# Side-chain swaps in a minibinder against an MGMT family protein

The target was an MGMT family protein from Bacteria candidate phyla.

Target sequence: MQPRSDFTKAVYAEIAKVPAGSVISYSQLAVWCGHPGAARVVGQIAHFGDPLLPWHRLVYADGRLAHGYVPGGPTQQKQLLIAEGVRFSNDKVIMKEYQL

Starting binder sequence: MKIVKTKEELLKILKEKGEDALMDELKDISFKIMNMPDEEKREYALESARVLAGLHPYGDRPENFFLFFLDNFPEYSDEIIKIYEEN

Predicted starting complex, target first:
């Protein structure tokens, strides 16, 4: 098994800290992990990442959900977030209330 | 002579032989680059990253072609990330 890059390790570490009832954005996570322009790489890491980590708490900056969220797409992601108390307006997370 | 395959060559492997075969090819390319002298290694790793930035198969695969390559060349990871985000 090849070692992960420092960026990938940081992304895993930071997503693991996001508590139930909160969300972060892809770009926010990229900035926190030291690469402000790497939101697309964060998306790749999330898509193929350890499924036990709370990737459902990762959303777009405007609150849109991930069309590629595995296993059940944006519908499953929404259900998980609602179960954690996250509220939606026009199918977007209310980022002002729930973004860390 | 020609270690790094073109985007067209990799897409042909993907179309004709599937994602498992493409991953095997990337493992072979990565191994060859890792064994190059340092002066050449960086150039070939970054050129491979440029080719891979345009390949984007999603699915139920446990491995991603770009992330596999990124993790094999941690010494160039900042440059490889930048290439991906710019393409």
């Amino acid at each position: 098994m090849q070692p992960r890059s420092d960026f990938t390790k940081a992304v895993y570490a930071e997503i693991a800290k996001v508590p139930a009832g909160s969300v972060i954005s892809y770009s926010q996570l990229a900035v926190w992990c030291g690469h402000p322009g790497a939101a697309r790489v964060v998306g790749q890491i999330a898509h193929f990442g350890d499924p036990l980590l709370p990737w459902h708490r990762l959303v777009y900056a405007d609150g849109r959900l991930a069309h590629g969220y595995v296993p059940g797409g944006p519908t499953q992601q929404k259900q998980l977030l609602i179960a954690e108390g996250v509220r939606f307006s026009n199918d977007k997370v209310i980022m002002k209330e729930y973004q860390l | 002579m020609k270690i790094v395959k073109t985007k067209e060559e990799l897409l042909k492997i993907l179309k004709e032989k599937g994602e498992d075969a493409l991953m095997d090819e990337l493992k072979d390319i990565s191994f060859k680059i890792m064994n190059m002298p340092d002066e050449e290694k960086r150039e070939y790793a970054l050129e491979s990253a440029r080719v891979l930035a345009g390949l984007h198969p999603y699915g139920d695969r446990p491995e991603n072609f770009f992330l596999f390559f990124l993790d094999n060349f941690p010494e160039y990871s900042d440059e490889i990330i930048k290439i991906y985000e710019e393409n």

All structures and binding outcomes described here were computed rather than measured.

## H56Q, D60E and K82E

In the mutant with H56Q, D60E and K82E, predicted recognition of the target was about equal to that of the parent (the best design so far, here the starting binder). Two swaps lay in a loop and the charge reversal at 82 in helix 5. Neither binder had a reliably modelled position on the target, and the parent was kept.

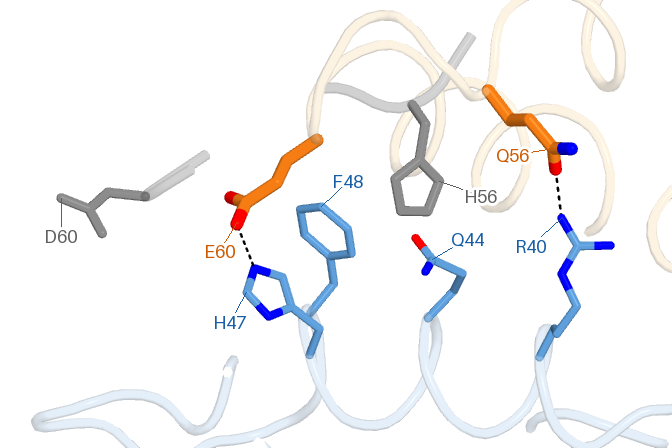
H56Q and D60E near target Arg40, Gln44, His47 and Phe48, with old side chains in gray, new ones in orange and target residues in blue. Only one of the repeated predictions is pictured each time, with dashes for its possible hydrogen bonds; the text counts only contacts that most of the models share.

## L70A and N72G

The binder bearing L70A and N72G was predicted to engage the target less tightly than the parent. Both swaps shortened side chains in helix 4 and were discarded. No dependable contacts explained the result, although glycine often destabilizes a helix.

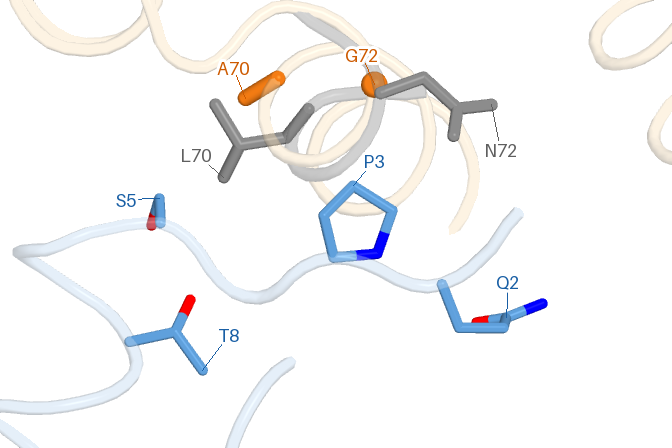
L70A and N72G with target Gln2, Pro3, Ser5 and Thr8.

## I81R and E85Y

Weaker binding was computed for I81R with E85Y. In helix 5, a hydrophobic residue became a cation and an acid became an aromatic ring. The placement on the target stayed uncertain, and the pair was dropped with neither swap singled out.

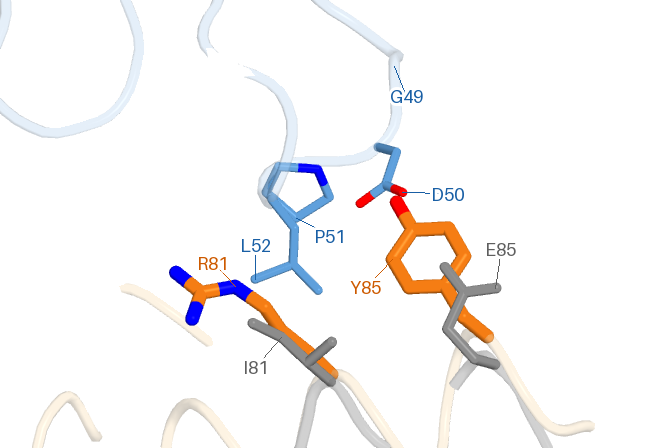
I81R and E85Y with target Gly49, Asp50, Pro51 and Leu52, the old binder overlaid on the new pose.

## N87Q

Carrying N87Q, the binder was predicted to be little different from the parent in binding strength. The swap lengthened the C-terminal side chain while preserving its amide. It produced no settled binding mode and was not adopted.

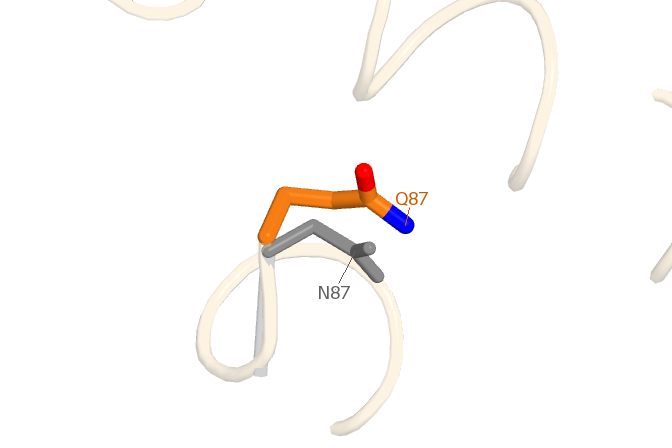
N87Q, with no target residue near enough to be drawn.

## D78W

For the binder carrying D78W, modelled association was disfavored relative to the parent. A small acid in helix 5 had become a bulky indole. Without a trustworthy complex, the effects of added size and lost charge could not be separated. Asp78 stayed.

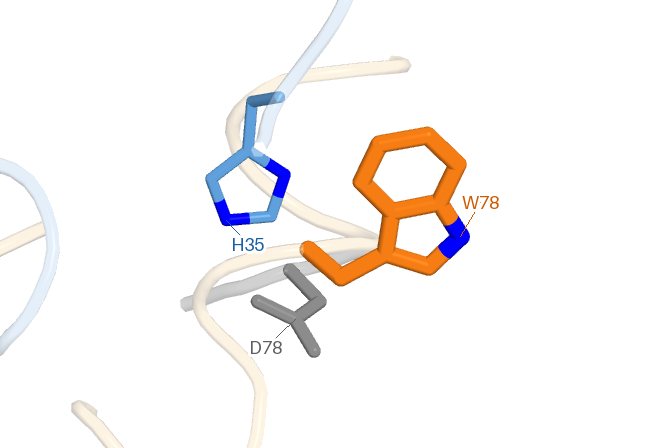
D78W beside target His35.

## D71W and I81Q

As a result of D71W and I81Q, predicted affinity decreased. Helix 4 exchanged an acid for a large ring, while helix 5 exchanged a hydrophobic side chain for an amide. No reliable contacts accounted for the decline, and both swaps were set aside.

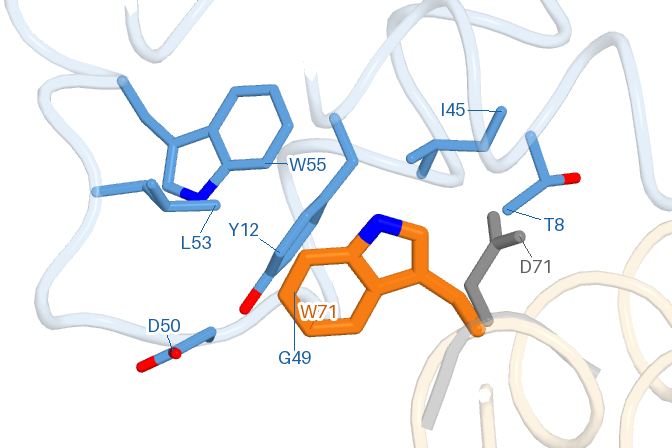
D71W with target residues including Thr8, Tyr12, Ile45 and Trp55, the old binder overlaid on the new pose.

## L67F

In the L67F mutant, predicted recognition was poorer than in the parent, so leucine was retained. This helix 4 position remained hydrophobic but became larger and flatter. Hydrophobicity alone therefore seemed insufficient, although the model was too uncertain to locate a clash.

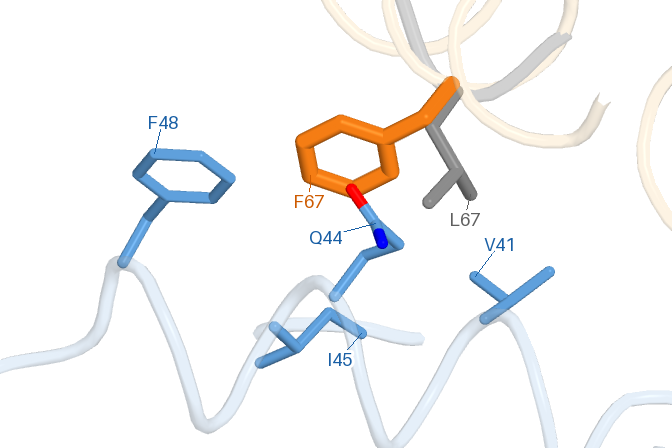
L67F with target Val41, Gln44, Ile45 and Phe48, the old binder overlaid on the new pose.

## Y84H and E85D

The binder bearing Y84H and E85D was expected to engage the target less tightly than the parent. These neighbors in helix 5 both shrank, one keeping a ring and the other its negative charge. The interface remained undefined and offered no explanation. Neither swap was kept.

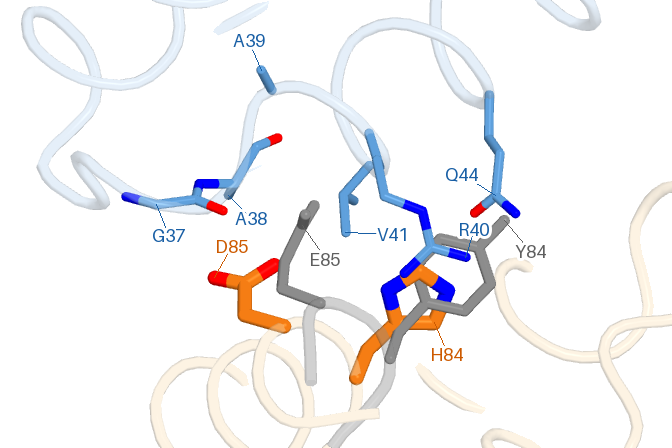
Y84H and E85D with target Gly37 to Val41 and Gln44.

## L67K

Weaker binding was computed for L67K, which put a flexible, charged side chain in helix 4 and was rejected. The orientation on the target was again unresolved. Taken with L67F, the result suggested that both the shape and the nonpolar character of leucine mattered.

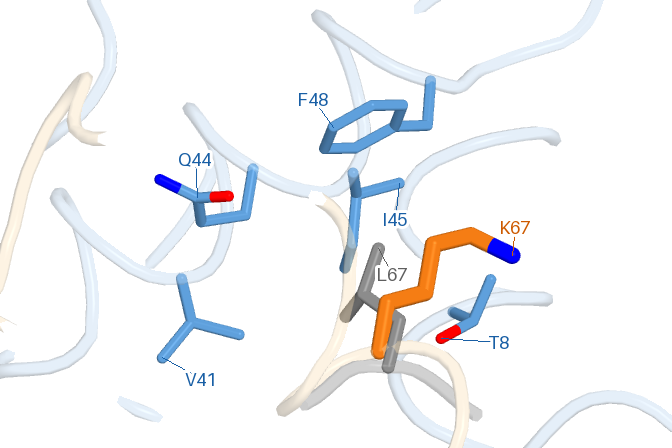
L67K with target Thr8, Val41, Gln44, Ile45 and Phe48.

## E63L, L67I and D71S

Carrying E63L, L67I and D71S, the mutant was predicted to be a weaker binder than the parent. It lost acids in the loop before helix 4 and in the helix itself, and gained a β-branched residue at 67. No credible pose showed which change was responsible, and none was carried forward.

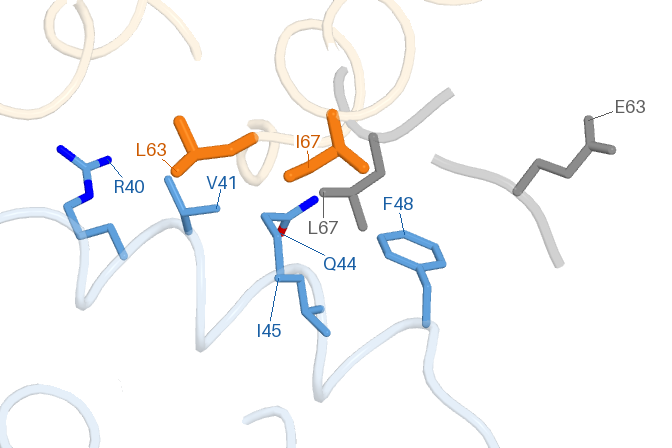
E63L and L67I with target Arg40, Val41, Gln44, Ile45 and Phe48.

## Y58I and F66A

For the binder carrying Y58I and F66A, predicted association was less favorable than for the parent. The swaps removed aromatic rings from a loop and from helix 4. Such rings can support either the fold or the interface, and the uncertain model could not tell these roles apart. Both rings were retained.

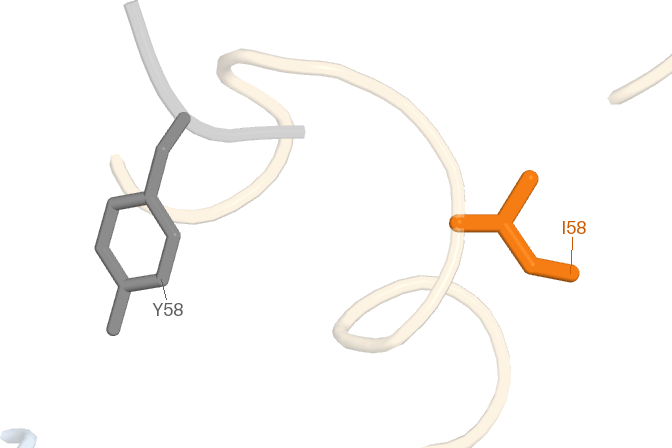
Y58I, with the old binder overlaid on the new pose and no target residue near enough to be drawn.

## E63G and L67Q

With E63G and L67Q, computed affinity fell and the parent stood. The loop lost a side chain and position 67 became polar, with no clear docking mode before or after. Every replacement of Leu67 had come with weaker predicted binding, though only phenylalanine and lysine were tested alone.

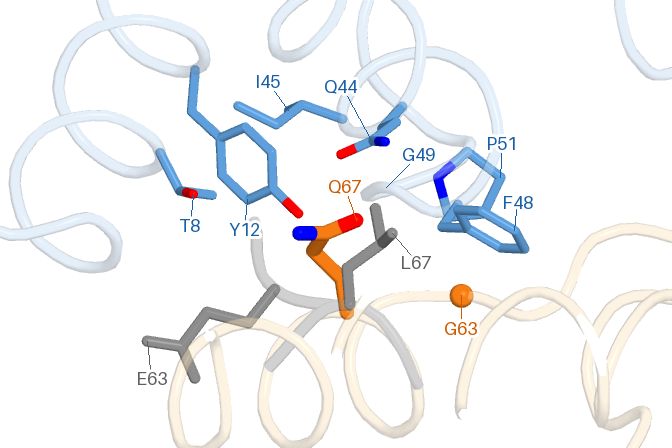
E63G and L67Q with target residues including Gln44, Ile45 and Phe48, the old binder overlaid on the new pose.

## E63D and E85S

In the mutant with E63D and E85S, predicted recognition improved over the parent, and a well-defined complex emerged. Binder Asp63, in the loop, made a backbone hydrogen bond to target Gln44. Ser85, in helix 5, lay against target Gly37 and hydrogen-bonded to its backbone.

Glycine leaves the main chain exposed, so a small hydroxyl-bearing residue may have fitted there better than glutamate, aspartate or tyrosine. Neither swap was tested alone, and both entered the new parent.

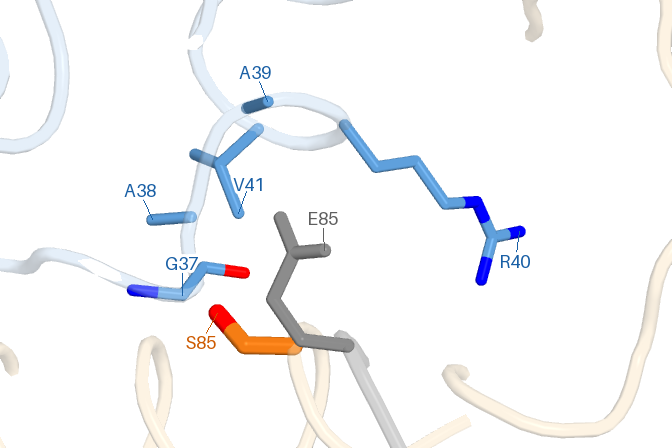
E85S with target Gly37, Ala38, Ala39, Arg40 and Val41.

## H56N, L70F and N72L

The binder bearing H56N, L70F and N72L was predicted to engage the target less tightly than the parent. In the parent, loop residue His56 hydrogen-bonded to target Arg40. In helix 4, Leu70 grazed target Ser5 and Thr8, and Asn72 brushed target Arg4.

The mutant no longer docked convincingly and was discarded. Shortening residue 56 may have broken its bond, or the larger hydrophobic groups may have suited this polar patch poorly.

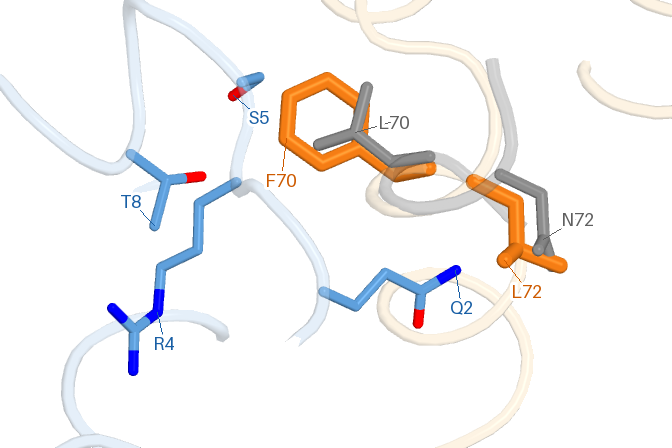
L70F and N72L with target Gln2, Arg4, Ser5 and Thr8.

## I81V and S85Y

Weaker binding was computed for I81V with S85Y, and the parent was kept. Binder Ile81 had rested on target Phe7 and His35, and Ser85 on target Gly37, but the mutant had no dependable pose. Valine may have reached less far, while tyrosine may have crowded the target backbone. Both readings fitted the earlier swaps at these helix 5 positions, though neither was isolated.

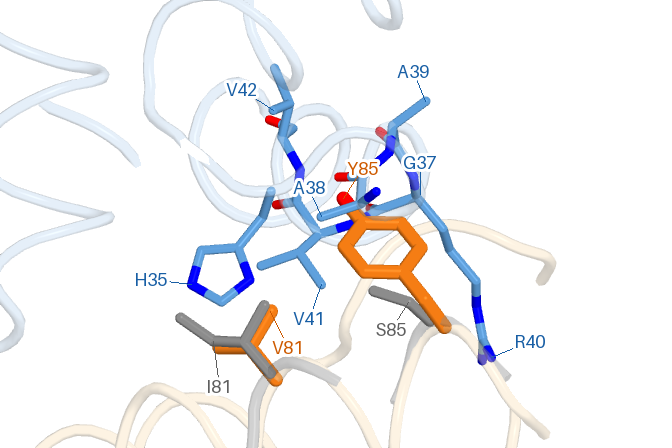
I81V and S85Y with target His35 and Gly37 to Val42, the mutant overlaid on the earlier design's pose.

## L70D and Y84F

Carrying L70D and Y84F, the mutant was predicted to be a stronger binder and became the parent. Where Leu70 had made only glancing contact, Asp70 sat against target Ser5 and hydrogen-bonded to its backbone and to the side chains of target Ser5 and Thr8. A carboxylate accepts such bonds, which leucine, alanine and phenylalanine side chains cannot.

Binder Tyr84 had packed against target Arg40, Val41 and Gln44, hydrogen-bonding to the two polar residues, whereas Phe84 only skimmed them. Elsewhere, binder Phe66 gained packing on target Ile45, while Asp63 and Leu67 lost contacts with target Gln44, and Lys82 with target His35. The bonds from Asp70 plausibly outweighed these losses, but the swaps were not separated.

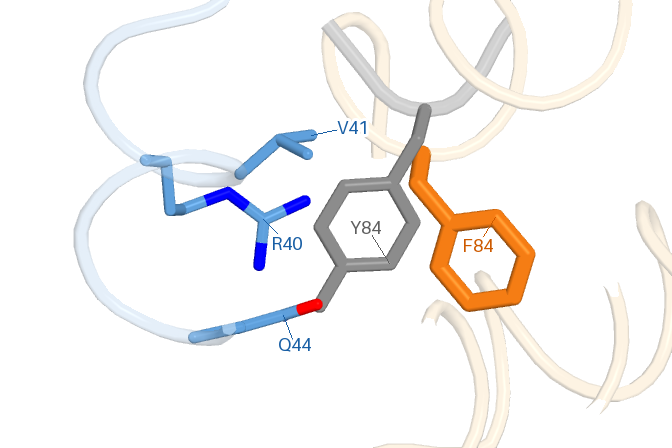
Y84F with target Arg40, Val41 and Gln44.

## N64R

For the binder carrying N64R, predicted association was favored over the parent, and the swap was carried forward. This helix 4 residue packed against target Phe48 both before and after, so no new contact explained the gain. Arginine's long chain and flat cationic group may have covered the aromatic ring better than asparagine did.

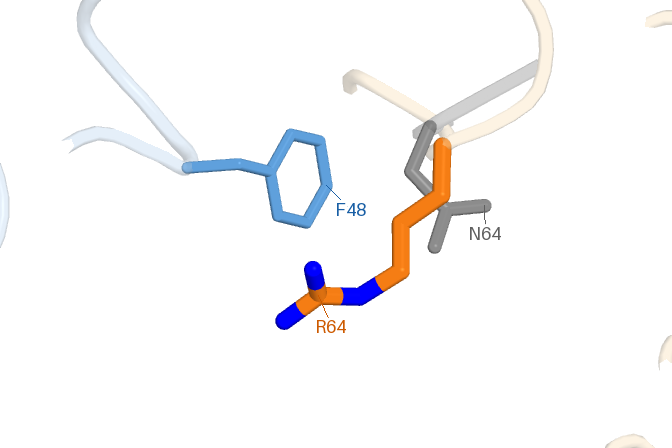
N64R beside target Phe48.

## M36L, D71Q and K82E

As a result of M36L, D71Q and K82E, predicted affinity increased, and all three were kept. Loop position 36 made no lasting target contact in either form. In helix 4, Asp71 had packed and formed a salt bridge with target Arg4. Gln71 gave up the charge pairing but lay against target Met1 and Arg4, with a backbone hydrogen bond to the latter. In helix 5, Glu82 hydrogen-bonded to target His35, whereas Lys82 had lacked a steady partner.

Binder Asp63 also gained a hydrogen bond to target Gln44, and Pro74 gained packing on target Arg4. Asp70 lost its packing and main-chain bond with target Ser5, and Asn87 its backbone bond to target Arg40. No swap could be credited individually. K82E had earlier been part of a neutral mutant, so any benefit may have depended on an established interface.

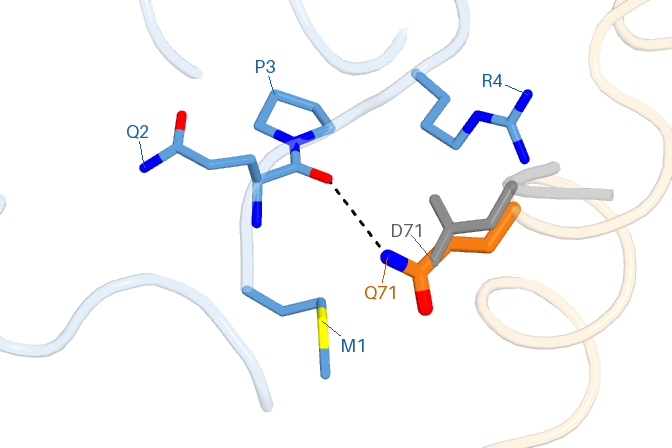
D71Q with target Met1, Gln2, Pro3 and Arg4.

## P62V

In the P62V mutant, predicted recognition was poorer than in the parent, and proline was retained. Loop residue Pro62 had packed against target His47 and Phe48, and Val62 touched these as well as target Gln44. Binder Phe66 and Asn87 gained backbone hydrogen bonds to target Gln44 and Arg40, respectively, but His56 lost its bond to Arg40 and Asp63 its bond to Gln44. Proline's rigidity may have held the loop in a shape that presented those side chains.

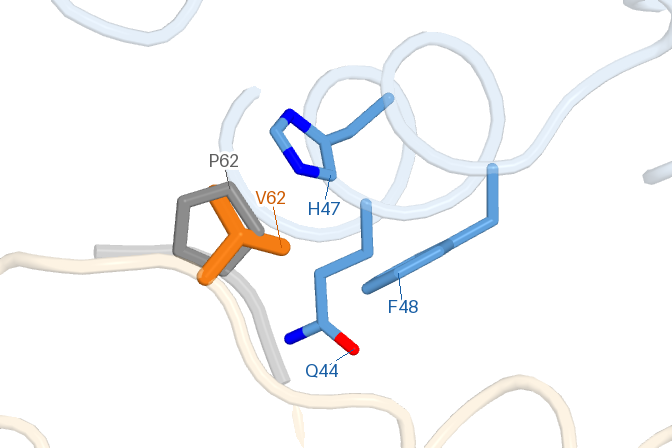
P62V with target Gln44, His47 and Phe48.

## What the predictions favored against this target

The best design carried M36L, E63D, N64R, L70D, D71Q, K82E, Y84F and E85S. It had a confidently modelled interface and was predicted to bind far better than the starting binder.

Final binder sequence: MKIVKTKEELLKILKEKGEDALMDELKDISFKIMNLPDEEKREYALESARVLAGLHPYGDRPDRFFLFFDQNFPEYSDEIIEIFSEN

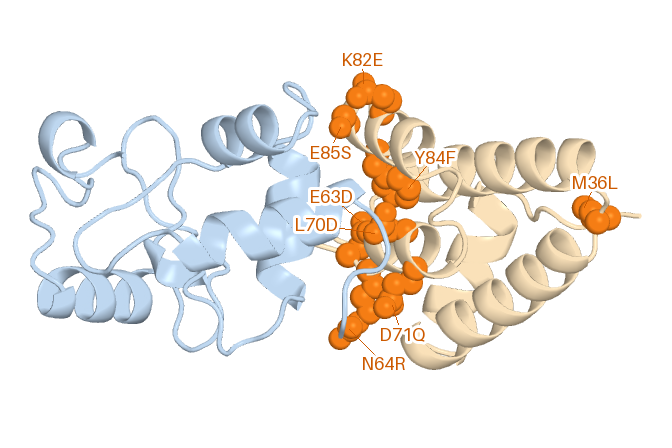
The whole final complex, with the target in pale blue, the binder in pale orange and side chains that differ from the start as orange spheres.

The predictions favored nonpolar packing on the target's helical surface: binder Phe66 on target Val41 and Ile45, Leu67 on Ile45 and Phe48, and Ile81 on Phe7 and His35. Target Phe48 also accommodated a rigid proline at binder position 62 and a long arginine at 64.

Around this patch, the models favored hydrogen-bonding side chains. Binder Asp70 and Ser77 met target Ser5, with Asp70 also reaching Thr8. Binder Asp78 and Glu82 bonded to target His35, His56 to target Arg40, and Asp63 to target Gln44. Gln71 and Pro74 covered target Arg4, with no salt bridge needed at 71. Small Ser85 accompanied the first defined complex, although it was not among the final contacts.

The predictions argued against replacing Leu67 or Pro62, and against tryptophan at 78. Less directly, since the swaps came in groups, they disfavored replacing Ile81 or Phe66 and placing bulky aromatics at 70, 71 or 85.